# Substitutions in a minibinder against an HxlR family regulator

Target, an HxlR family transcriptional regulator from Actinomycetes: MTTSETPLTTSLTCDGSLDRAFHFLGKRWNGVILASLFDGPATFSNLSRGVTGISDSMLSDRLGELGRAGLVKRTVAEGPPVMVVYELSPSGQALLPALQELAKWASANLTSEACSQAPRGTC

Starting minibinder, 76 residues: GLTYFARAVRLLLEGDDWEGAVAYLRRAARALSREEYRDRKRHMKKVPPENRERFRRAFYRAYIEAWRERRARRAA

Predicted starting complex, target first:
Amino acid sequence: MTTSETPLTTSLTCDGSLDRAFHFLGKRWNGVILASLFDGPATFSNLSRGVTGISDSMLSDRLGELGRAGLVKRTVAEGPPVMVVYELSPSGQALLPALQELAKWASANLTSEACSQAPRGTC
Amino acid sequence: GLTYFARAVRLLLEGDDWEGAVAYLRRAARALSREEYRDRKRHMKKVPPENRERFRRAFYRAYIEAWRERRARRAA
Repeated sequence: MTTSETPLTTSLTCDGSLDRAFHFLGKRWNGVILASLFDGPATFSNLSRGVTGISDSMLSDRLGELGRAGLVKRTVAEGPPVMVVYELSPSGQALLPALQELAKWASANLTSEACSQAPRGTC
Repeated sequence: GLTYFARAVRLLLEGDDWEGAVAYLRRAARALSREEYRDRKRHMKKVPPENRERFRRAFYRAYIEAWRERRARRAA
């Protein structure tokens, strides 16, 4: 009786979780808003200034969506003065290492021209 | 005298002493007075432009941390 080979699998080749991650990050503004909050808690005005090009209505909608997803926490800090602050939840913070590795890889391997024309890998 | 926020800005301008500036930002946030908060707005323009957003974020972090400390003490 021959022993069977141990199969080699990788979760990155045929995994729906990767598709969900890129769908989420592919929504305009989600990645940039989260990246801005990695620098620390921010007011709405900070985020509006820091996320270039976003309208206030779009920022408000995205913060609401991120809050419902459990990634961003809105805190009303009683004063004086009262201050409303947005910050990453523990779940939102957990994304940071993955984004850092993606940025490192993209910096080393992609240009804007290469990125726009590269076909996606298949599973 | 100077508010804690004004002292934080002074340390940054005169010595580029970021750690010392943050320590005074924490004191300003713990004071939780409208006078300290209004003085923040007055002195923010003196912070070098490249450091303003970092400085704002440091203060907001200090503010929320001071607020959480008070809530934790009241709940105990």

The target site combines the stretch from S36 to N46 with strand residues T75, A77, M83, V85 and E87 and the loop from E78 to P81. Binder helix 4 lies across it, while helix 3 meets the loop's prolines. All structures and binding changes here come from a predictive model, with no laboratory measurement.

## Step 1: E53L/R57W/Y63N

On binder helix 4, E53 hydrogen-bonds to target N46, R57 to S36 and the G40 backbone, and Y63 to the P81 backbone. The variant scores far below the starting design, which remains the current lead. It cannot be placed reliably, plausibly because three hydrogen-bonding side chains change together.

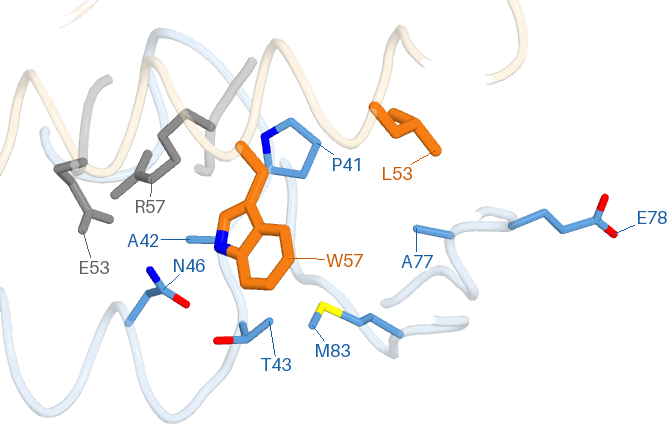
R57W and E53L with target A42, N46 and M83, showing old side chains in gray, new ones in orange and target residues in blue. Dashes in these pictures mark polar contacts in a single prediction; some don't hold up in repeat predictions, and the text doesn't count them.

## Step 2: Y37W/R57K

Y37, on helix 3, rests against target P81 and M83, while R57 bonds to S36 and G40. The pair is expected to reduce affinity. The binding geometry is uncertain; lysine may fail to reproduce arginine's branched hydrogen bonding, or tryptophan may be too bulky.

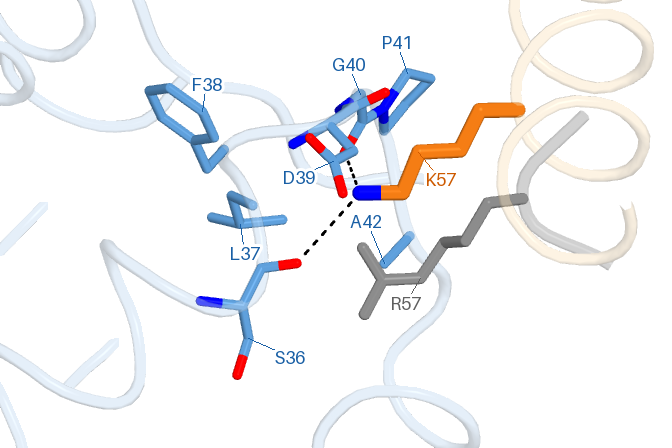
R57K beside target S36, D39 and G40.

## Step 3: R57T/R61N

R57 changes along with R61, one turn away, which touches target P41 and bonds to the D39 backbone. This design scores far below the current lead. No dependable complex emerges, and the shorter side chains probably cannot reach the target backbone.

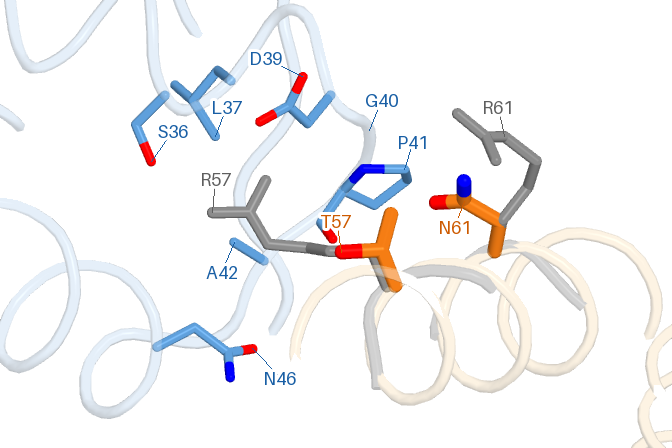
R57T and R61N, overlaid on the earlier design's pose, near target S36, D39 and P41.

## Step 4: Y24E/S33T/I64L

Y24 on helix 2 has no lasting target contact, loop residue S33 grazes target P80 and P81, and I64 on helix 4 touches T75. Predicted affinity is essentially unchanged, and the substitutions are dropped. L64 additionally reaches target P41, V85 and E87, so the contacts do not explain the flat result.

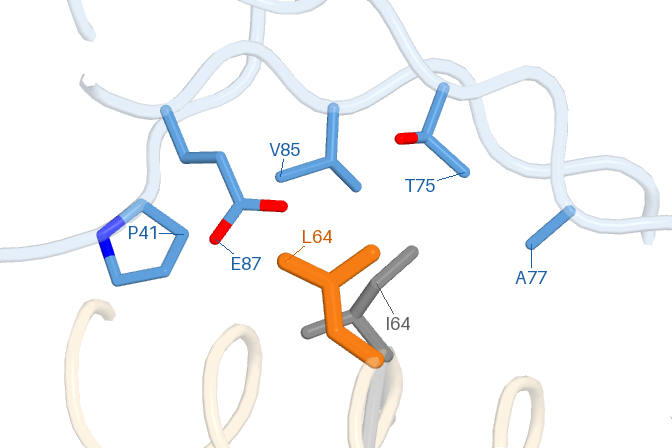
I64L among target P41, T75, V85 and E87.

## Step 5: Y37T/I64F

Binder Y37 covers target P81 and M83, and I64 meets T75. The variant scores about level with the current lead and is not kept. T37 loses steady contact, while F64 spreads over target P41, T75, V85 and E87. A gain at one position may offset a loss at the other.

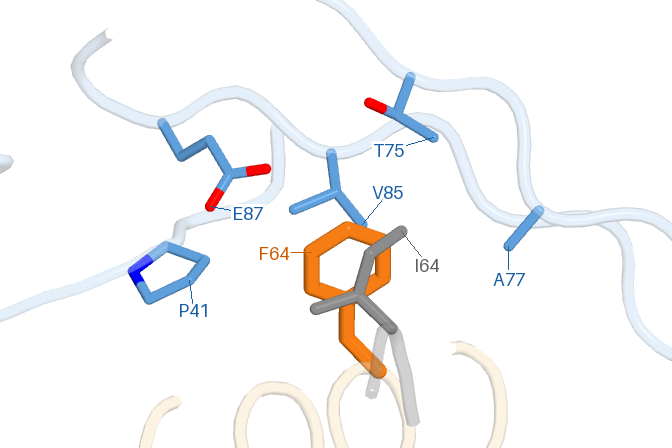
I64F facing target P41, T75 and V85.

## Step 6: R34N/R61F

R34 on helix 3 leans on target P80, while R61 engages D39 and P41. These substitutions are expected to reduce affinity. The binder's placement is unclear, though phenylalanine's side chain cannot donate a hydrogen bond to D39 and asparagine may cover proline poorly.

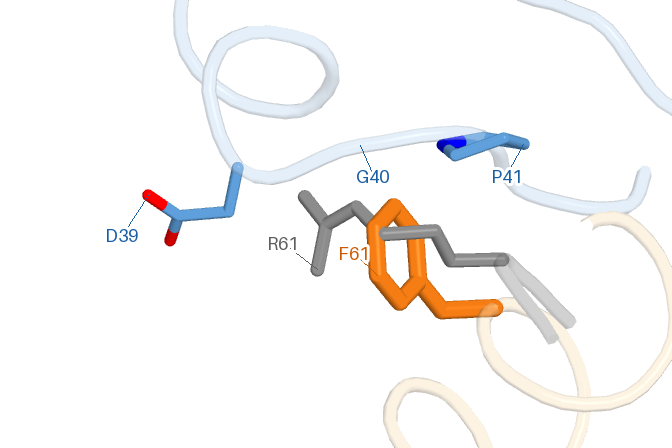
R61F next to target D39, G40 and P41.

## Step 7: R34I/I64L

Binder R34 contacts target P80, and I64 contacts T75. The variant scores above the starting design and becomes the current lead. I34 keeps the P80 contact, L64 spans target P41, T75 and V85, and binder R57 adds contacts with D39 and G40 and a hydrogen bond to N46. Better nonpolar packing is a likely reason, although I64L brings no net gain with its step 4 partners.

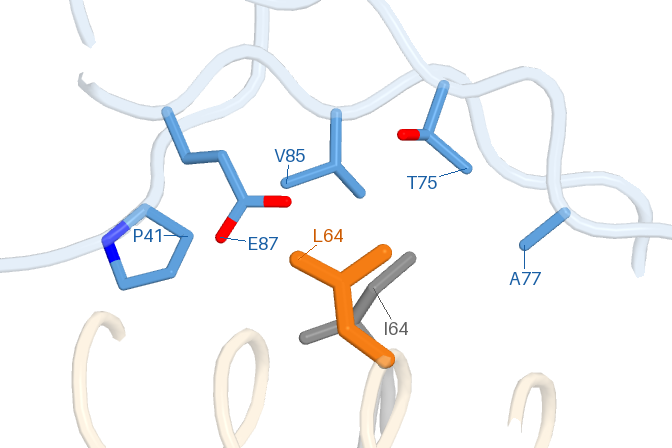
I64L with target P41, T75 and V85.

## Step 8: W67E/R71E

On helix 4, W67 lies against target T75, A77 and E78, while R71 has no persistent contact. The pair is expected to enhance affinity and joins the current lead.

E67 hydrogen-bonds to the target E78 backbone, as binder R70 ceases to. Binder Y63 gains a bond to the P80 backbone, L32 reaches G79, and R68 no longer sits close to the like-charged target K73. Improved loop contacts and less repulsion may both contribute.

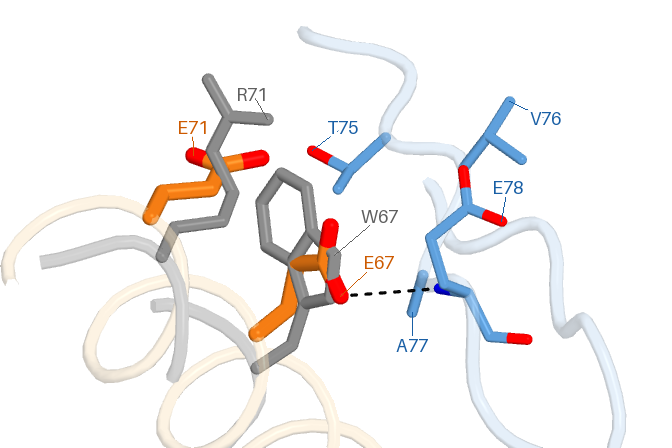
W67E and R71E with target T75, A77 and E78.

## Step 9: S33W/R57V

Binder S33 now shares a backbone hydrogen bond with target P80, and R57 bonds to S36, G40 and N46. The result scores far below the current lead. Its geometry is unresolved, but valine cannot supply arginine's bonds and tryptophan may crowd the loop.

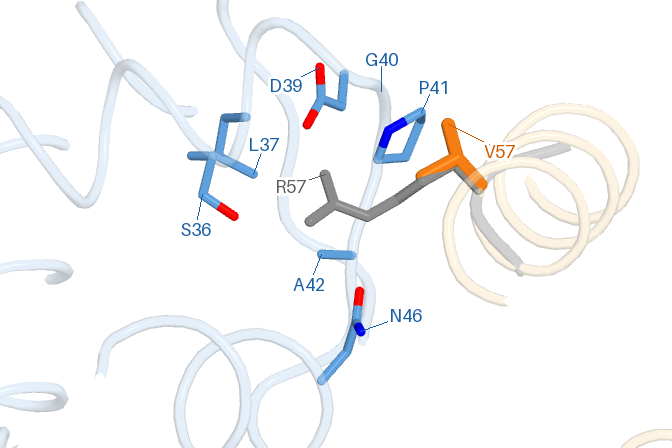
R57V, overlaid on the earlier design's pose, near target S36, G40 and N46.

## Step 10: Y37L/F59L

Y37 contacts target P81 and M83, and F59 on helix 4 just brushes M83. Replacing both is expected to reduce affinity sharply. There is no trustworthy complex to inspect. Since step 5 tolerates losing Y37, disturbed packing within the binder around F59 may contribute.

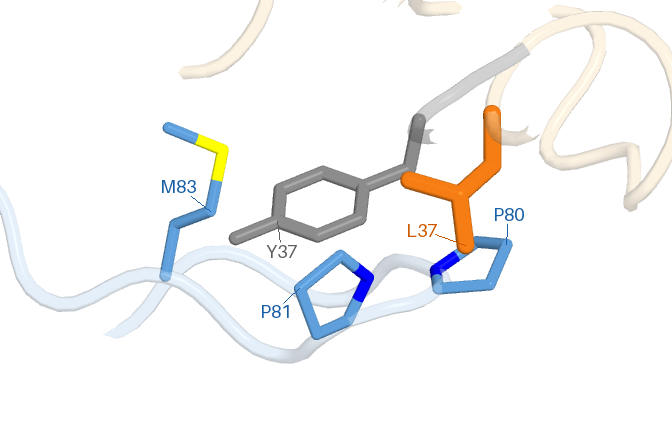
Y37L beside target P80, P81 and M83.

## Step 11: Y37K/E67G

Binder Y37 sits on target P81 and M83, while E67 touches A77 and bonds to the E78 backbone. This variant scores far below the current lead. K37 retains only P81, G67 loses steady contact, and binder Y63 loses its P80 bond. These losses, perhaps with glycine weakening the helix, appear to outweigh a new salt bridge from binder R74 to target E78.

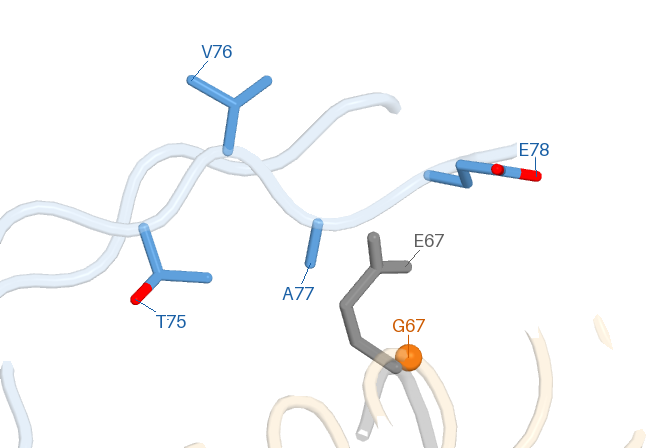
E67G opposite target A77 and E78.

## Step 12: V9S/L32M/E67Q

V9 on helix 1 makes no stable target contact, loop residue L32 touches target G79, and E67 bonds to the E78 backbone. The combination is expected to enhance affinity greatly and becomes the current lead.

Q67 preserves that bond, M32 skims target P80 and P81, and S9 stays off the interface. Binder I34 gains contact with P80, Y63 with G79, and R70 forms a salt bridge with E78. Removing a negative charge beside target E78 plausibly helps, though no substitution is tested alone.

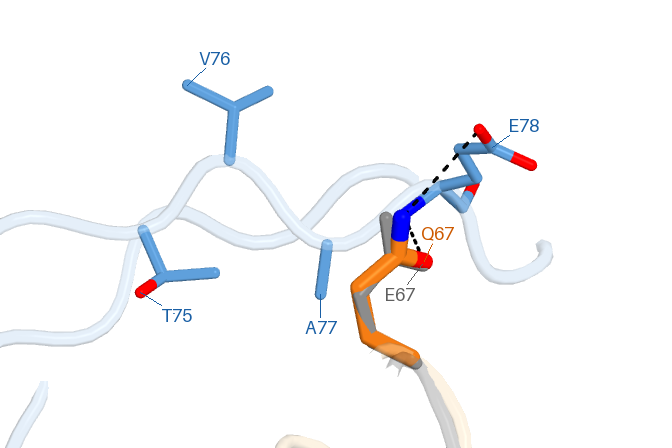
E67Q alongside target A77 and E78.

## Step 13: M32L/R74K

M32 lightly contacts target P80 and P81, and R74 on helix 4 forms a salt bridge with E78. The design scores far below the current lead. K74 keeps the bridge, and L32 returns to target G79 while binder Y63 loses it. Leucine may displace the tyrosine, but such small shifts hardly explain the size of the drop.

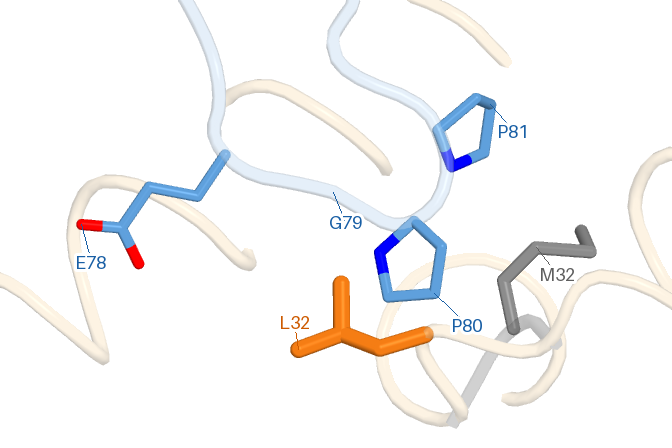
M32L at the target loop from E78 to P81.

## Step 14: L64Q/R74K

Binder L64 nestles among target P41, T75, V85 and E87, while R74 pairs with E78. A large reduction in affinity is expected. The model settles on no clear arrangement, possibly because glutamine's amide suits the largely nonpolar patch poorly.

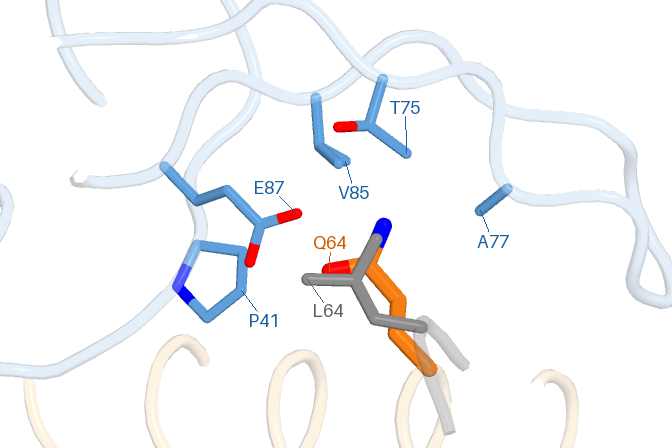
L64Q amid target P41, T75, V85 and E87.

## Step 15: I34R/R61W/Y63L

Binder I34 touches target P80 and P81, and R61 touches P41. Y63 contacts A77, G79 and M83 and bonds to the backbones of P80 and P81. The variant scores below the current lead. R34 keeps P80 and W61 keeps P41, but L63 retains only M83, so a looser hold on the target loop is a likely cost.

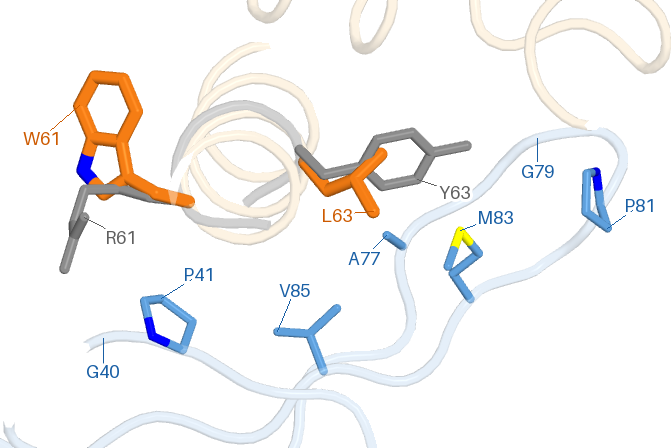
Y63L and R61W with target P41, P81 and M83.

## Step 16: R56I/L64Q

R56 on helix 4 has marginal contact with target N46, and L64 covers the patch around V85. This pair scores far below the current lead. Placement is again unreliable, and the parallel with step 14 casts suspicion on glutamine without isolating it.

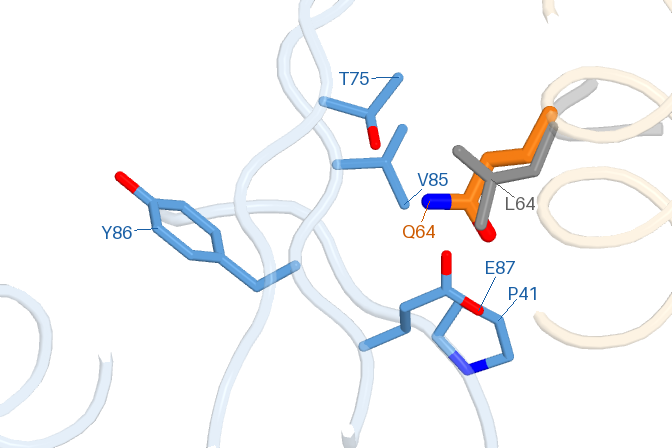
L64Q, overlaid on the earlier design's pose, near target P41, T75 and V85.

## Step 17: E53Q/L64M

Binder E53 bonds to target N46, and L64 contacts P41, T75, V85 and E87. The substitutions are expected to reduce affinity substantially. Q53 keeps its bond, but M64 misses E87, and binder I34, Y60 and Y63 lose interactions with target P80, A42 and P80, respectively. The binder may be seated slightly differently.

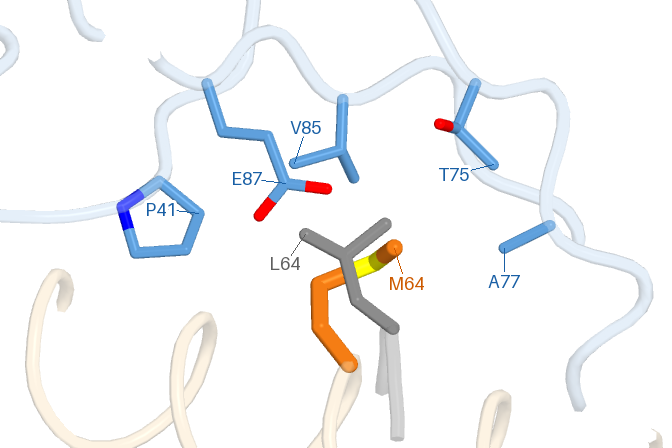
L64M against target P41, T75 and V85.

## Step 18: Y60M/R74H

Y60 on helix 4 spans target P41, A42, T43, N46 and M83, while R74 pairs with E78. The variant scores far below the current lead. Its contacts cannot be assigned, but methionine probably cannot replace the broad ring, and mostly neutral histidine is a poor salt-bridge partner.

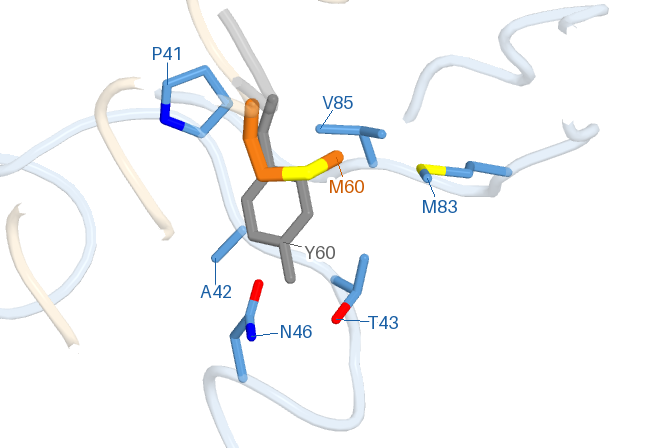
Y60M among target A42, T43, N46 and M83.

## Step 19: E53L/R61I

Binder E53 bonds to target N46, and R61 lies along P41. Affinity is expected to fall steeply. No reliable binding mode appears; losing the N46 bond and placing a β-branched residue in the helix are both possible causes.

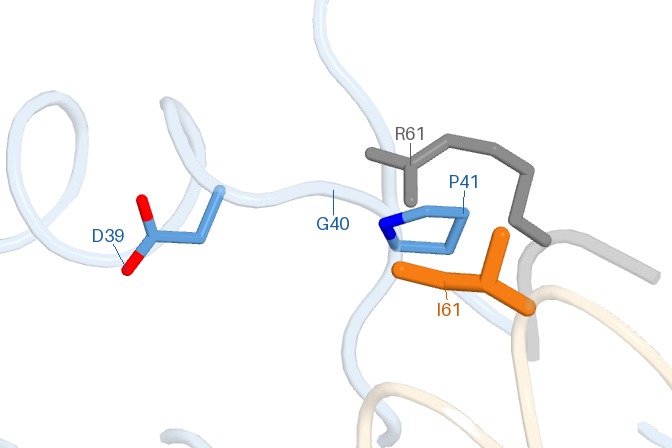
R61I near target D39, G40 and P41.

## The final design and what the predictions favor

The best design comes from step 12, carries V9S/L32M/R34I/I64L/W67Q/R71E, and scores far above the start.

Final sequence: GLTYFARASRLLLEGDDWEGAVAYLRRAARAMSIEEYRDRKRHMKKVPPENRERFRRAFYRAYLEAQREREARRAA

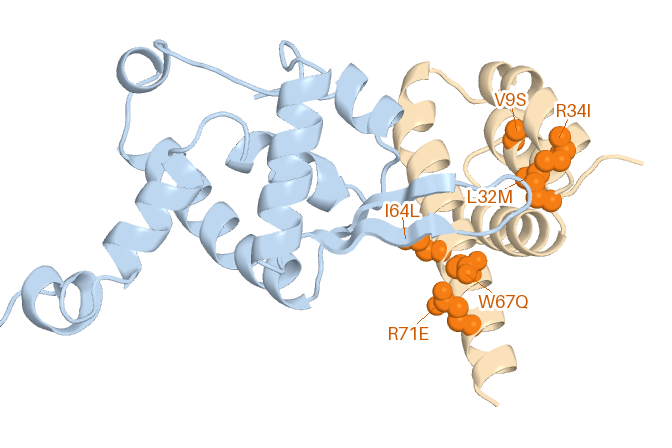
The final complex, with the target pale blue, the binder pale orange and side chains that differ from the start as orange spheres.

The predictions favor a helix that combines hydrogen bonds to the target backbone with closely fitted nonpolar packing. At one end, binder R57 bonds to target S36, G40 and N46, supported by a polar residue at 53, the broad ring of Y60, and R61 against P41. Every variant replacing R57 scores lower, though always with other substitutions present. In the middle, leucine at 64 suits the patch formed by target P41, T75 and V85; phenylalanine may be tolerated, whereas variants with glutamine or methionine fare badly.

Around the target loop, the favored binder residues are Y63, which both packs and hydrogen-bonds, and M32, I34 and Y37 near the prolines. Neutral Q67 bonds to the target E78 backbone, while arginines at 70 and 74 pair with E78 and R68 pairs with E87. The predictions argue against shortening R57, removing the rings at 60 and 63, or putting glycine at 67. Even conservative pairs such as M32L/R74K can carry a large predicted cost.